Side-chain chemistry at an antibody interface with a bacteriocin immunity protein

A site that mixes hydrocarbon with charged and polar groups poses a double problem: a binder has to cover the greasy surface without stripping water from polar atoms for which it offers no partner. The site considered here, on a bacteriocin immunity protein from a hydrothermal vent metagenome, was of this kind, with isoleucine, leucine and methionine among basic and amide side chains on a largely helical surface. The binder was an antibody Fv. All structures and outcomes below were computed rather than measured, and real binding may differ.

Target sequence: MPTKESVEYEWETLIQRLRNREATTQELQETLALLLKYHAKVPKKLDEKYAELFLLLCNHPNTNKKLIIDFDKALERKNPDSVKAINKALMQGLNARG

Starting antibody: VH: QVQLVQSGAEVKKPGSSVKVSCKASGYTISGRFIHWVRQAPGQGLEWIGYIVPFFGGTEYNQKFKDKATITADESTNTAYMELSSLRSEDTAVYYCARLGEDSSYWGQGTLVTVSS VL: DIQMTQSPSTLSASVGDRVTITCSASSSVNNVHWYQQKPGKAPKLLIYTTSNLQSGVPARFSGSGSGTEFTLTISSLQPDDFATYYCHQRSYFLTTFGQGTKVEVK

Structure prediction before any mutation:
Amino acid sequence: MPTKESVEYEWETLIQRLRNREATTQELQETLALLLKYHAKVPKKLDEKYAELFLLLCNHPNTNKKLIIDFDKALERKNPDSVKAINKALMQGLNARG
Amino acid sequence: QVQLVQSGAEVKKPGSSVKVSCKASGYTISGRFIHWVRQAPGQGLEWIGYIVPFFGGTEYNQKFKDKATITADESTNTAYMELSSLRSEDTAVYYCARLGEDSSYWGQGTLVTVSS
Amino acid sequence: DIQMTQSPSTLSASVGDRVTITCSASSSVNNVHWYQQKPGKAPKLLIYTTSNLQSGVPARFSGSGSGTEFTLTISSLQPDDFATYYCHQRSYFLTTFGQGTKVEVK
């Protein structure tokens, strides 16, 4: 049986927090911190999960430039071999917003 | 209300350069795509390239990568496109545009005429 | 990289006609967008993401397709619809317009 902490930090649970259009900027920031703590490994090739993550982050009503930049930079620092894939996911998210 | 307002028409001699401005209002250009598209007289739309200000991305149609340089000034909320080594076939209307998933906003266009 | 070819290049039609414009991509694309342009004006978005009508676009316009073949249909052409139409695709790093289809009065 997963613990309460384990279920709370599952990818699907955190992504649903980003899908919540009512989430506040602070709740986005907390969710992104948990994603960096528990799900920071990014494959060298573009992964659909991280592409969706950036789409949700970049297009959320309560997102902002600082949240996007801080998350992108922190994720890149944790994944030096995957910077091209991360940049591709970021640009996909930004392209959708216009 | 989102608007893109471009600088006025230019008449240039072959071999010179031109810099067209695109000032955005109603939104902040940082983190958004600004595209440049040209249309020669009687011709179709040709994509030149884009910039995503602050995030640093530029990309060019290979046809234009030695012709056009796209920049932005976030402090004035303005994008620029510079065309170098102008030739008569560069005569066209040049548009800046913001092209989102379900929206588009276009500048009014800037006619650049290259003649001797 | 991706070529977008429209057919026909010019179409002569009368008010009331059903008009179909096709857009063929040199390789598979996820979606196309359709723009209308009148002389001296910037293009106007009609249909986004293959089949969705932009706000304020009449219901006589529709879009469909997938892969390499996409269509724009005007079910009953109106005087306001004489214009040039462009298909447009955006990939992550590449943007391509079709060469255009001019719809003119017969």

Antibody residues carry the prefix H: (heavy) or L: (light) and are numbered sequentially along each chain, while unprefixed residues belong to the target. In the starting model, H:Phe33 lay against Met91, Leu94, Asn95 and Gly98, H:Phe54 and H:Phe55 covered the region around Ile69, and the third light-chain loop, CDR-L3, reached Lys88, Met91 and Gln92. Each mutant was made from, and compared with, the best design so far, termed the incumbent.

H:R32Y + H:F33V, in CDR-H1, was predicted to weaken binding greatly. H:Arg32 had hydrogen-bonded to the backbone of Arg97, and H:Phe33 had supplemented its packing with a main-chain hydrogen bond to Gly98. The mutant could not be placed reliably on the target. Valine was plausibly too small to replace the ring, although this pair alone could not separate the two effects.

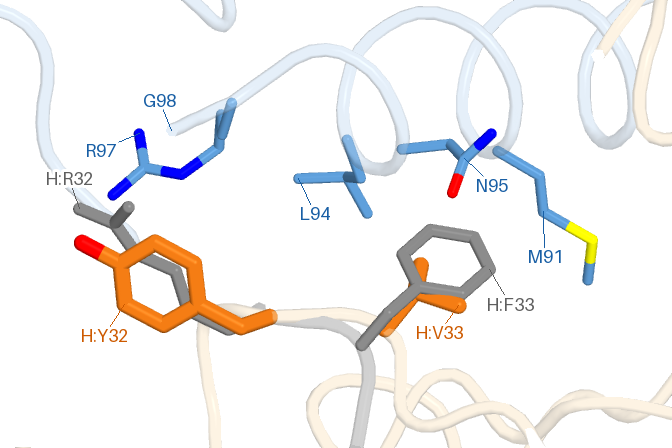
H:R32Y + H:F33V near Met91, Leu94, Asn95, Arg97 and Gly98, with old side chains in gray, new ones in orange and target residues in blue. Only one of the repeated predictions is pictured each time, with dashes for its possible hydrogen bonds; the description keeps to bonds found in a majority of the models.

L:Y92D, in CDR-L3, gave a poorer predicted binder. The tyrosine had rested on Lys88 and Gln92, and with aspartate no dependable arrangement emerged. An acid near a lysine might seem attractive, but a short carboxylate probably could not substitute for the broad surface of a ring.

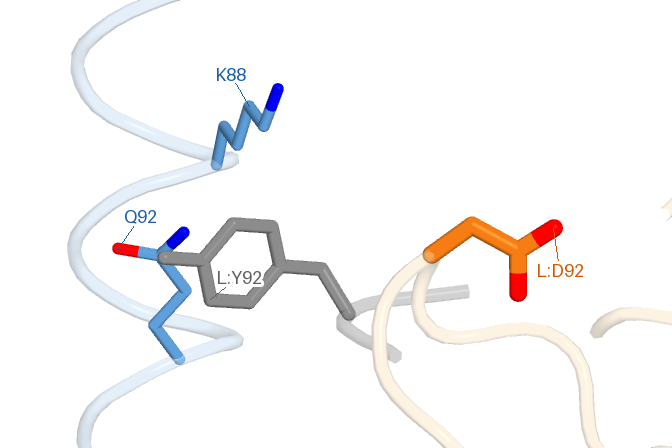
L:Y92D beside Lys88 and Gln92.

With H:G31L + H:G57I, predicted affinity rose sharply, and this mutant became the incumbent. Both glycines had only grazed the target. H:Leu31 now reached from CDR-H1 to Lys65, Ile68, Ile69 and Leu94, while H:Ile57 in CDR-H2 met Met91. Hydrogen bonds appeared from H:Ser30 to Lys65 and from L:Arg90 to the Asn95 backbone, although H:Phe55 gave up Ile68 and Leu94, and L:Phe93 left Met91. Burial of more hydrophobic surface was the likely benefit, but neither mutation could be credited individually.

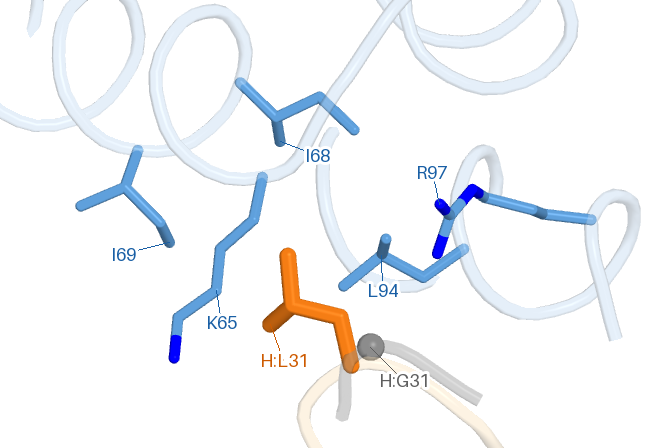
H:G31L among Lys65, Ile68, Ile69, Leu94 and Arg97.

L:R90Y + L:Y92W was predicted to be severely damaging. In the incumbent, L:Arg90 hydrogen-bonded to both the backbone and side chain of Asn95, and L:Tyr92 lay across Lys88, Met91, Gln92 and Asn95. The mutant had no well-defined binding position. Loss of the arginine's hydrogen-bond donors, the bulk of tryptophan, or both may have been responsible.

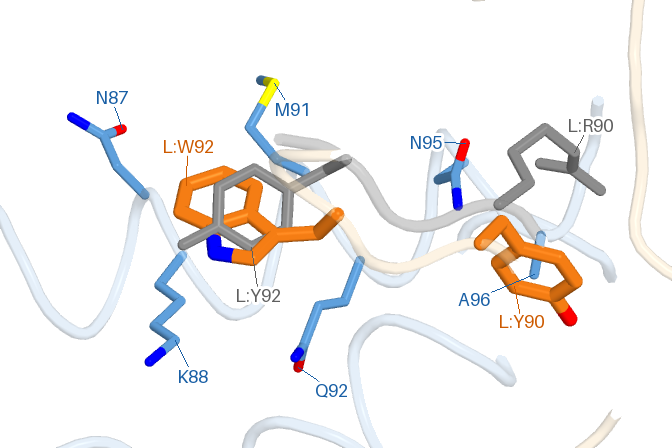
L:R90Y + L:Y92W with target residues including Lys88, Met91, Gln92 and Asn95.

The CDR-H2 mutant H:F54I was predicted to bind far more weakly. Isoleucine touched Lys65 and Ile69, as phenylalanine had, while H:Leu31 lost Ile69 and gained a hydrogen bond from its backbone to Arg97. These modest changes did not explain so large a penalty, though a flat ring may have fitted this surface better than a branched chain.

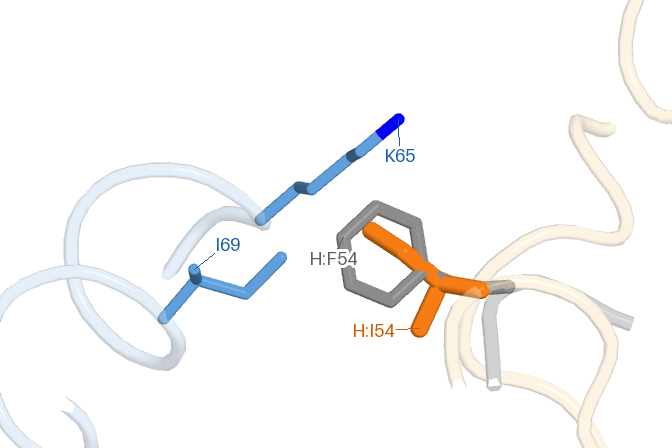
H:F54I beside Lys65 and Ile69.

For H:F54M + H:L99G, predicted affinity fell steeply. The ring that had covered Lys65 and Ile69 was gone, and the complex could not be modelled with confidence. H:Leu99, in CDR-H3, had merely brushed Asn95 and Gly98, but glycine there might have loosened the loop, so methionine could not be blamed alone.

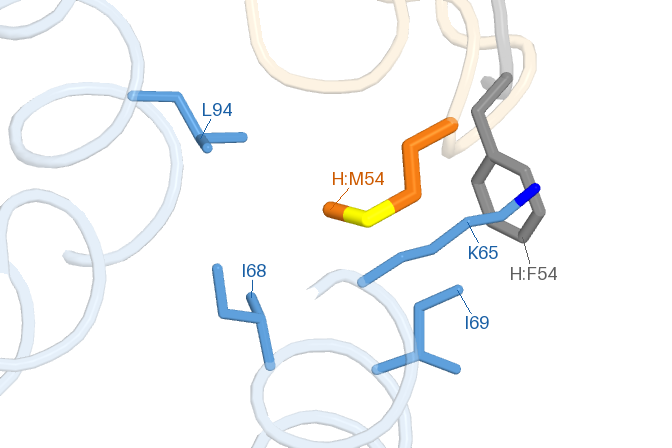
H:F54M with Lys65, Ile68, Ile69 and Leu94.

L:S91K was predicted to be tolerated without advantage, and the incumbent was retained. The serine had been at the margin of Asn95, and lysine found no persistent partner. L:Phe93 gained Met91, Gln92 and Asn95, whereas L:Tyr92 lost Lys88 and Met91, and H:Phe33 lost its hydrogen bond to Gly98. These exchanges apparently cancelled out.

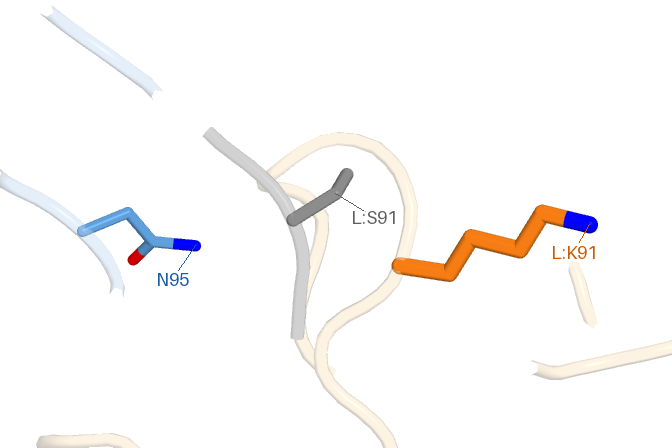
L:S91K near Asn95.

H:Y50F, in CDR-H2, left predicted affinity essentially unchanged and was not carried forward. Tyrosine had scarcely reached Met91, and phenylalanine made no lasting contact, suggesting that the hydroxyl contributed little.

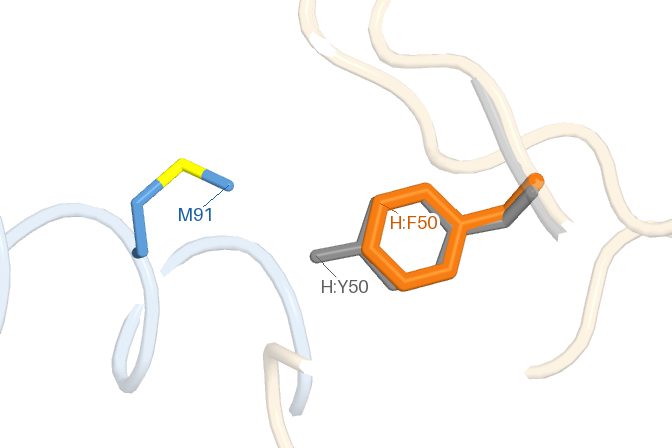
H:Y50F near Met91.

H:S30Y produced a much poorer predicted binder. The CDR-H1 serine had sat against Lys65 and hydrogen-bonded to it, whereas the mutant's placement was uncertain. Tyrosine also bears a hydroxyl, but probably held it too far from the backbone, on too large a group, to serve the same role.

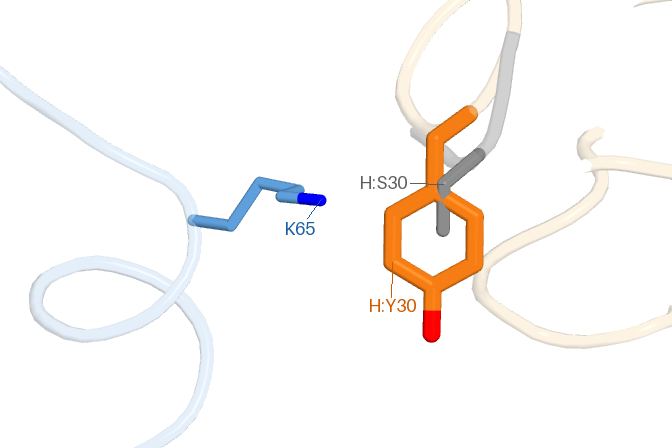
H:S30Y beside Lys65.

H:R32Y on its own was predicted to strengthen binding, and the mutant became the incumbent. Arginine had bonded to the backbone of Arg97 at the cost of bringing like charges together. Tyrosine still lay against Arg97 and Gly98 and hydrogen-bonded to Arg97, presumably benefiting from the absence of repulsion. The H:Leu31 backbone also gained a bond to Arg97, while L:Arg90 lost its packing against Asn95. This pointed to H:F33V as the harmful member of the earlier pair, although the background had since changed.

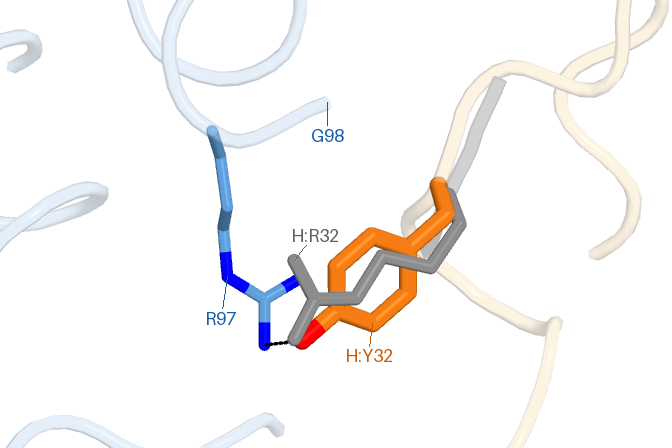
H:R32Y beside Arg97 and Gly98.

H:F54I, repeated on this incumbent, was predicted to weaken binding, though less drastically than before. Contacts with Lys65 and Ile69 again persisted and offered no explanation. A penalty in both backgrounds nevertheless supported a preference for phenylalanine.

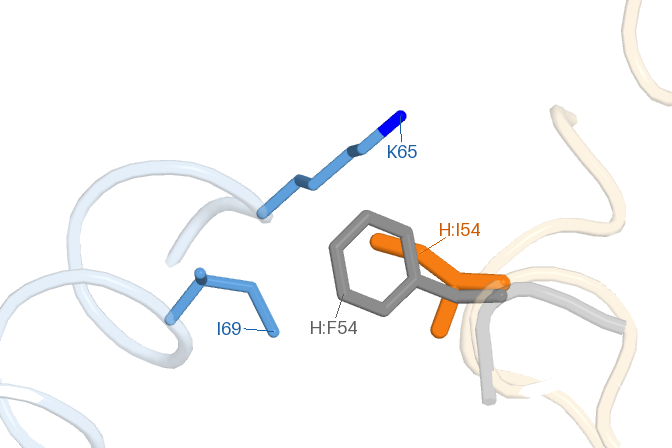
H:F54I with Lys65 and Ile69.

H:F55V + H:E101M was predicted to be strongly damaging. H:Phe55 had pressed against Ile69 and Leu90, but valine only skimmed Leu90 and Leu94. In CDR-H3, methionine preserved the glutamate's contact with Ala96, while the main-chain hydrogen bond moved from Ala96 to Arg97. H:Tyr50 and H:Val52 gained Met91, and H:Phe54 lost Lys65. Either reduced hydrophobic coverage or the shifted backbone pairing could have accounted for the result.

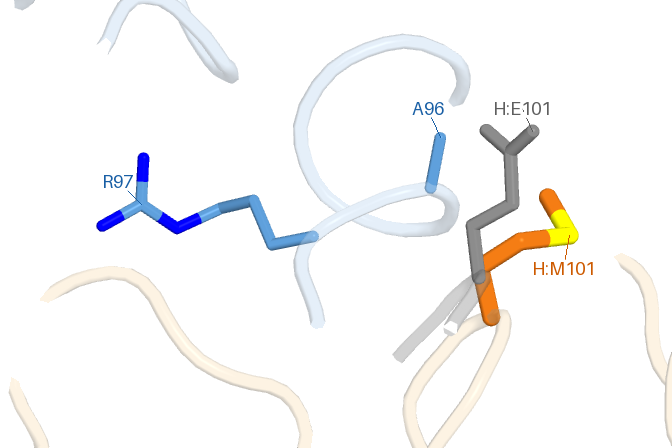
H:E101M beside Ala96 and Arg97.

The mutant H:S30W + H:F33H was predicted to bind much more weakly, and no trustworthy complex was obtained. Tryptophan removed the hydroxyl that had engaged Lys65, and histidine put a smaller, more polar ring where phenylalanine had covered Met91 and Leu94. Their effects were inseparable, but the outcome agreed with earlier mutants involving either position.

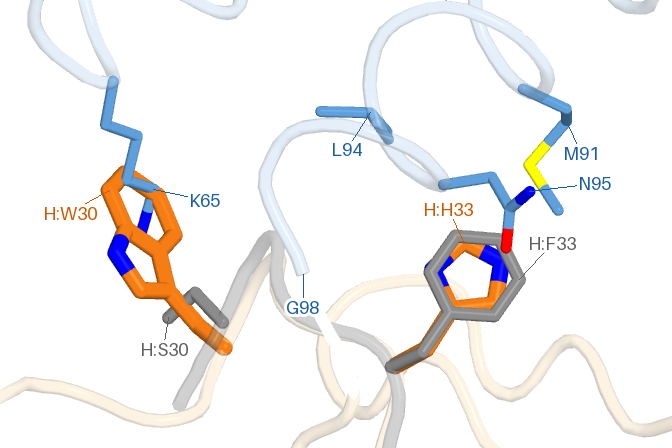
H:S30W + H:F33H laid onto the earlier design's pose, with Lys65, Met91, Leu94, Asn95 and Gly98.

With H:G100T, in CDR-H3, predicted affinity dropped markedly. Glycine had made only glancing contact from Asn95 to Gly98, whereas threonine lay against Arg97 and Gly98 and hydrogen-bonded to the Arg97 backbone. However, H:Glu101 lost its main-chain bond to Ala96, L:Arg90 its bond to the Asn95 backbone, and H:Phe55 its contact with Ile69. The added side chain seemed to displace interactions worth more than those it made.

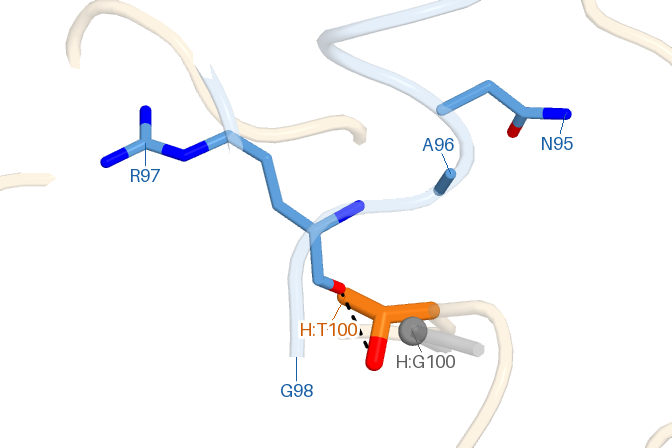
H:G100T alongside Asn95, Ala96, Arg97 and Gly98.

H:E101D was predicted to be advantageous and was carried forward. Aspartate kept the same packing and main-chain hydrogen bond with Ala96, so the contacts did not account for the gain. The shorter acid may have been easier to hold in place or better suited to the loop.

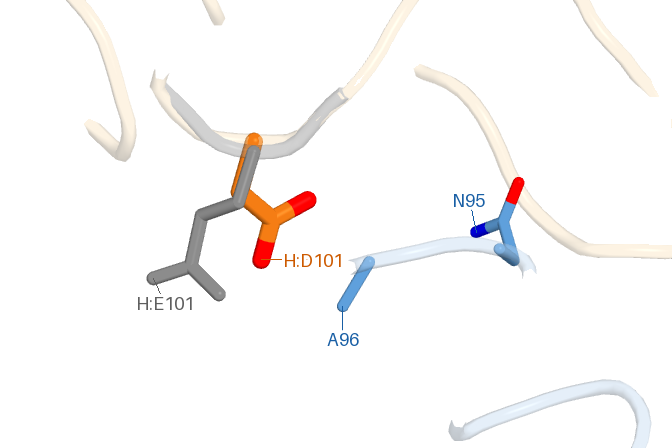
H:E101D beside Asn95 and Ala96.

The best design overall therefore carried H:G31L + H:R32Y + H:G57I + H:E101D. Its interface was modelled with confidence, and it was predicted to bind far more tightly than the starting antibody.

Final antibody: VH: QVQLVQSGAEVKKPGSSVKVSCKASGYTISLYFIHWVRQAPGQGLEWIGYIVPFFGITEYNQKFKDKATITADESTNTAYMELSSLRSEDTAVYYCARLGDDSSYWGQGTLVTVSS VL: DIQMTQSPSTLSASVGDRVTITCSASSSVNNVHWYQQKPGKAPKLLIYTTSNLQSGVPARFSGSGSGTEFTLTISSLQPDDFATYYCHQRSYFLTTFGQGTKVEVK

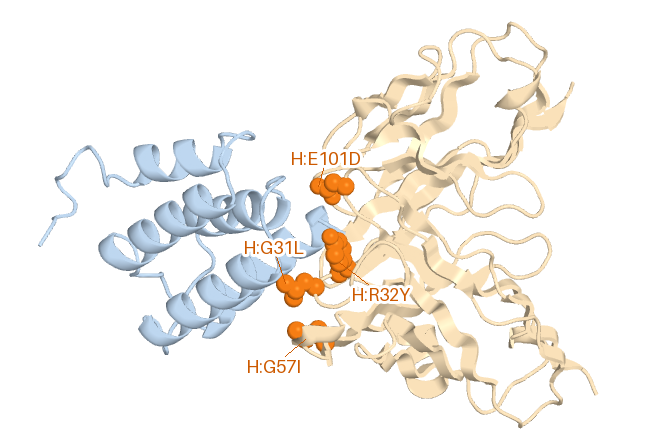
The whole final complex, with the target in pale blue, the antibody in pale orange and side chains that differ from the start as orange spheres.

Taken together, the predictions favored hydrophobic coverage of Ile68, Ile69, Leu90, Met91 and Leu94, supplied by the jointly introduced H:Leu31 and H:Ile57 and by the rings of H:Phe33, H:Phe54 and H:Phe55. Among these rings, only H:Phe54 was tested in isolation. Around this core they favored a small hydrogen-bonding residue, H:Ser30, at Lys65, a neutral aromatic, H:Tyr32, at Arg97, and a short acid, H:Asp101, with its backbone paired to Ala96. On the light chain, they supported keeping L:Arg90 as a donor to Asn95 and L:Tyr92 over Lys88 and Gln92. They disfavored replacing the interface rings with smaller groups, placing a positive charge beside Arg97, and adding bulk at H:Ser30 or H:Gly100, where a larger side chain appeared to come at the expense of established hydrogen bonds.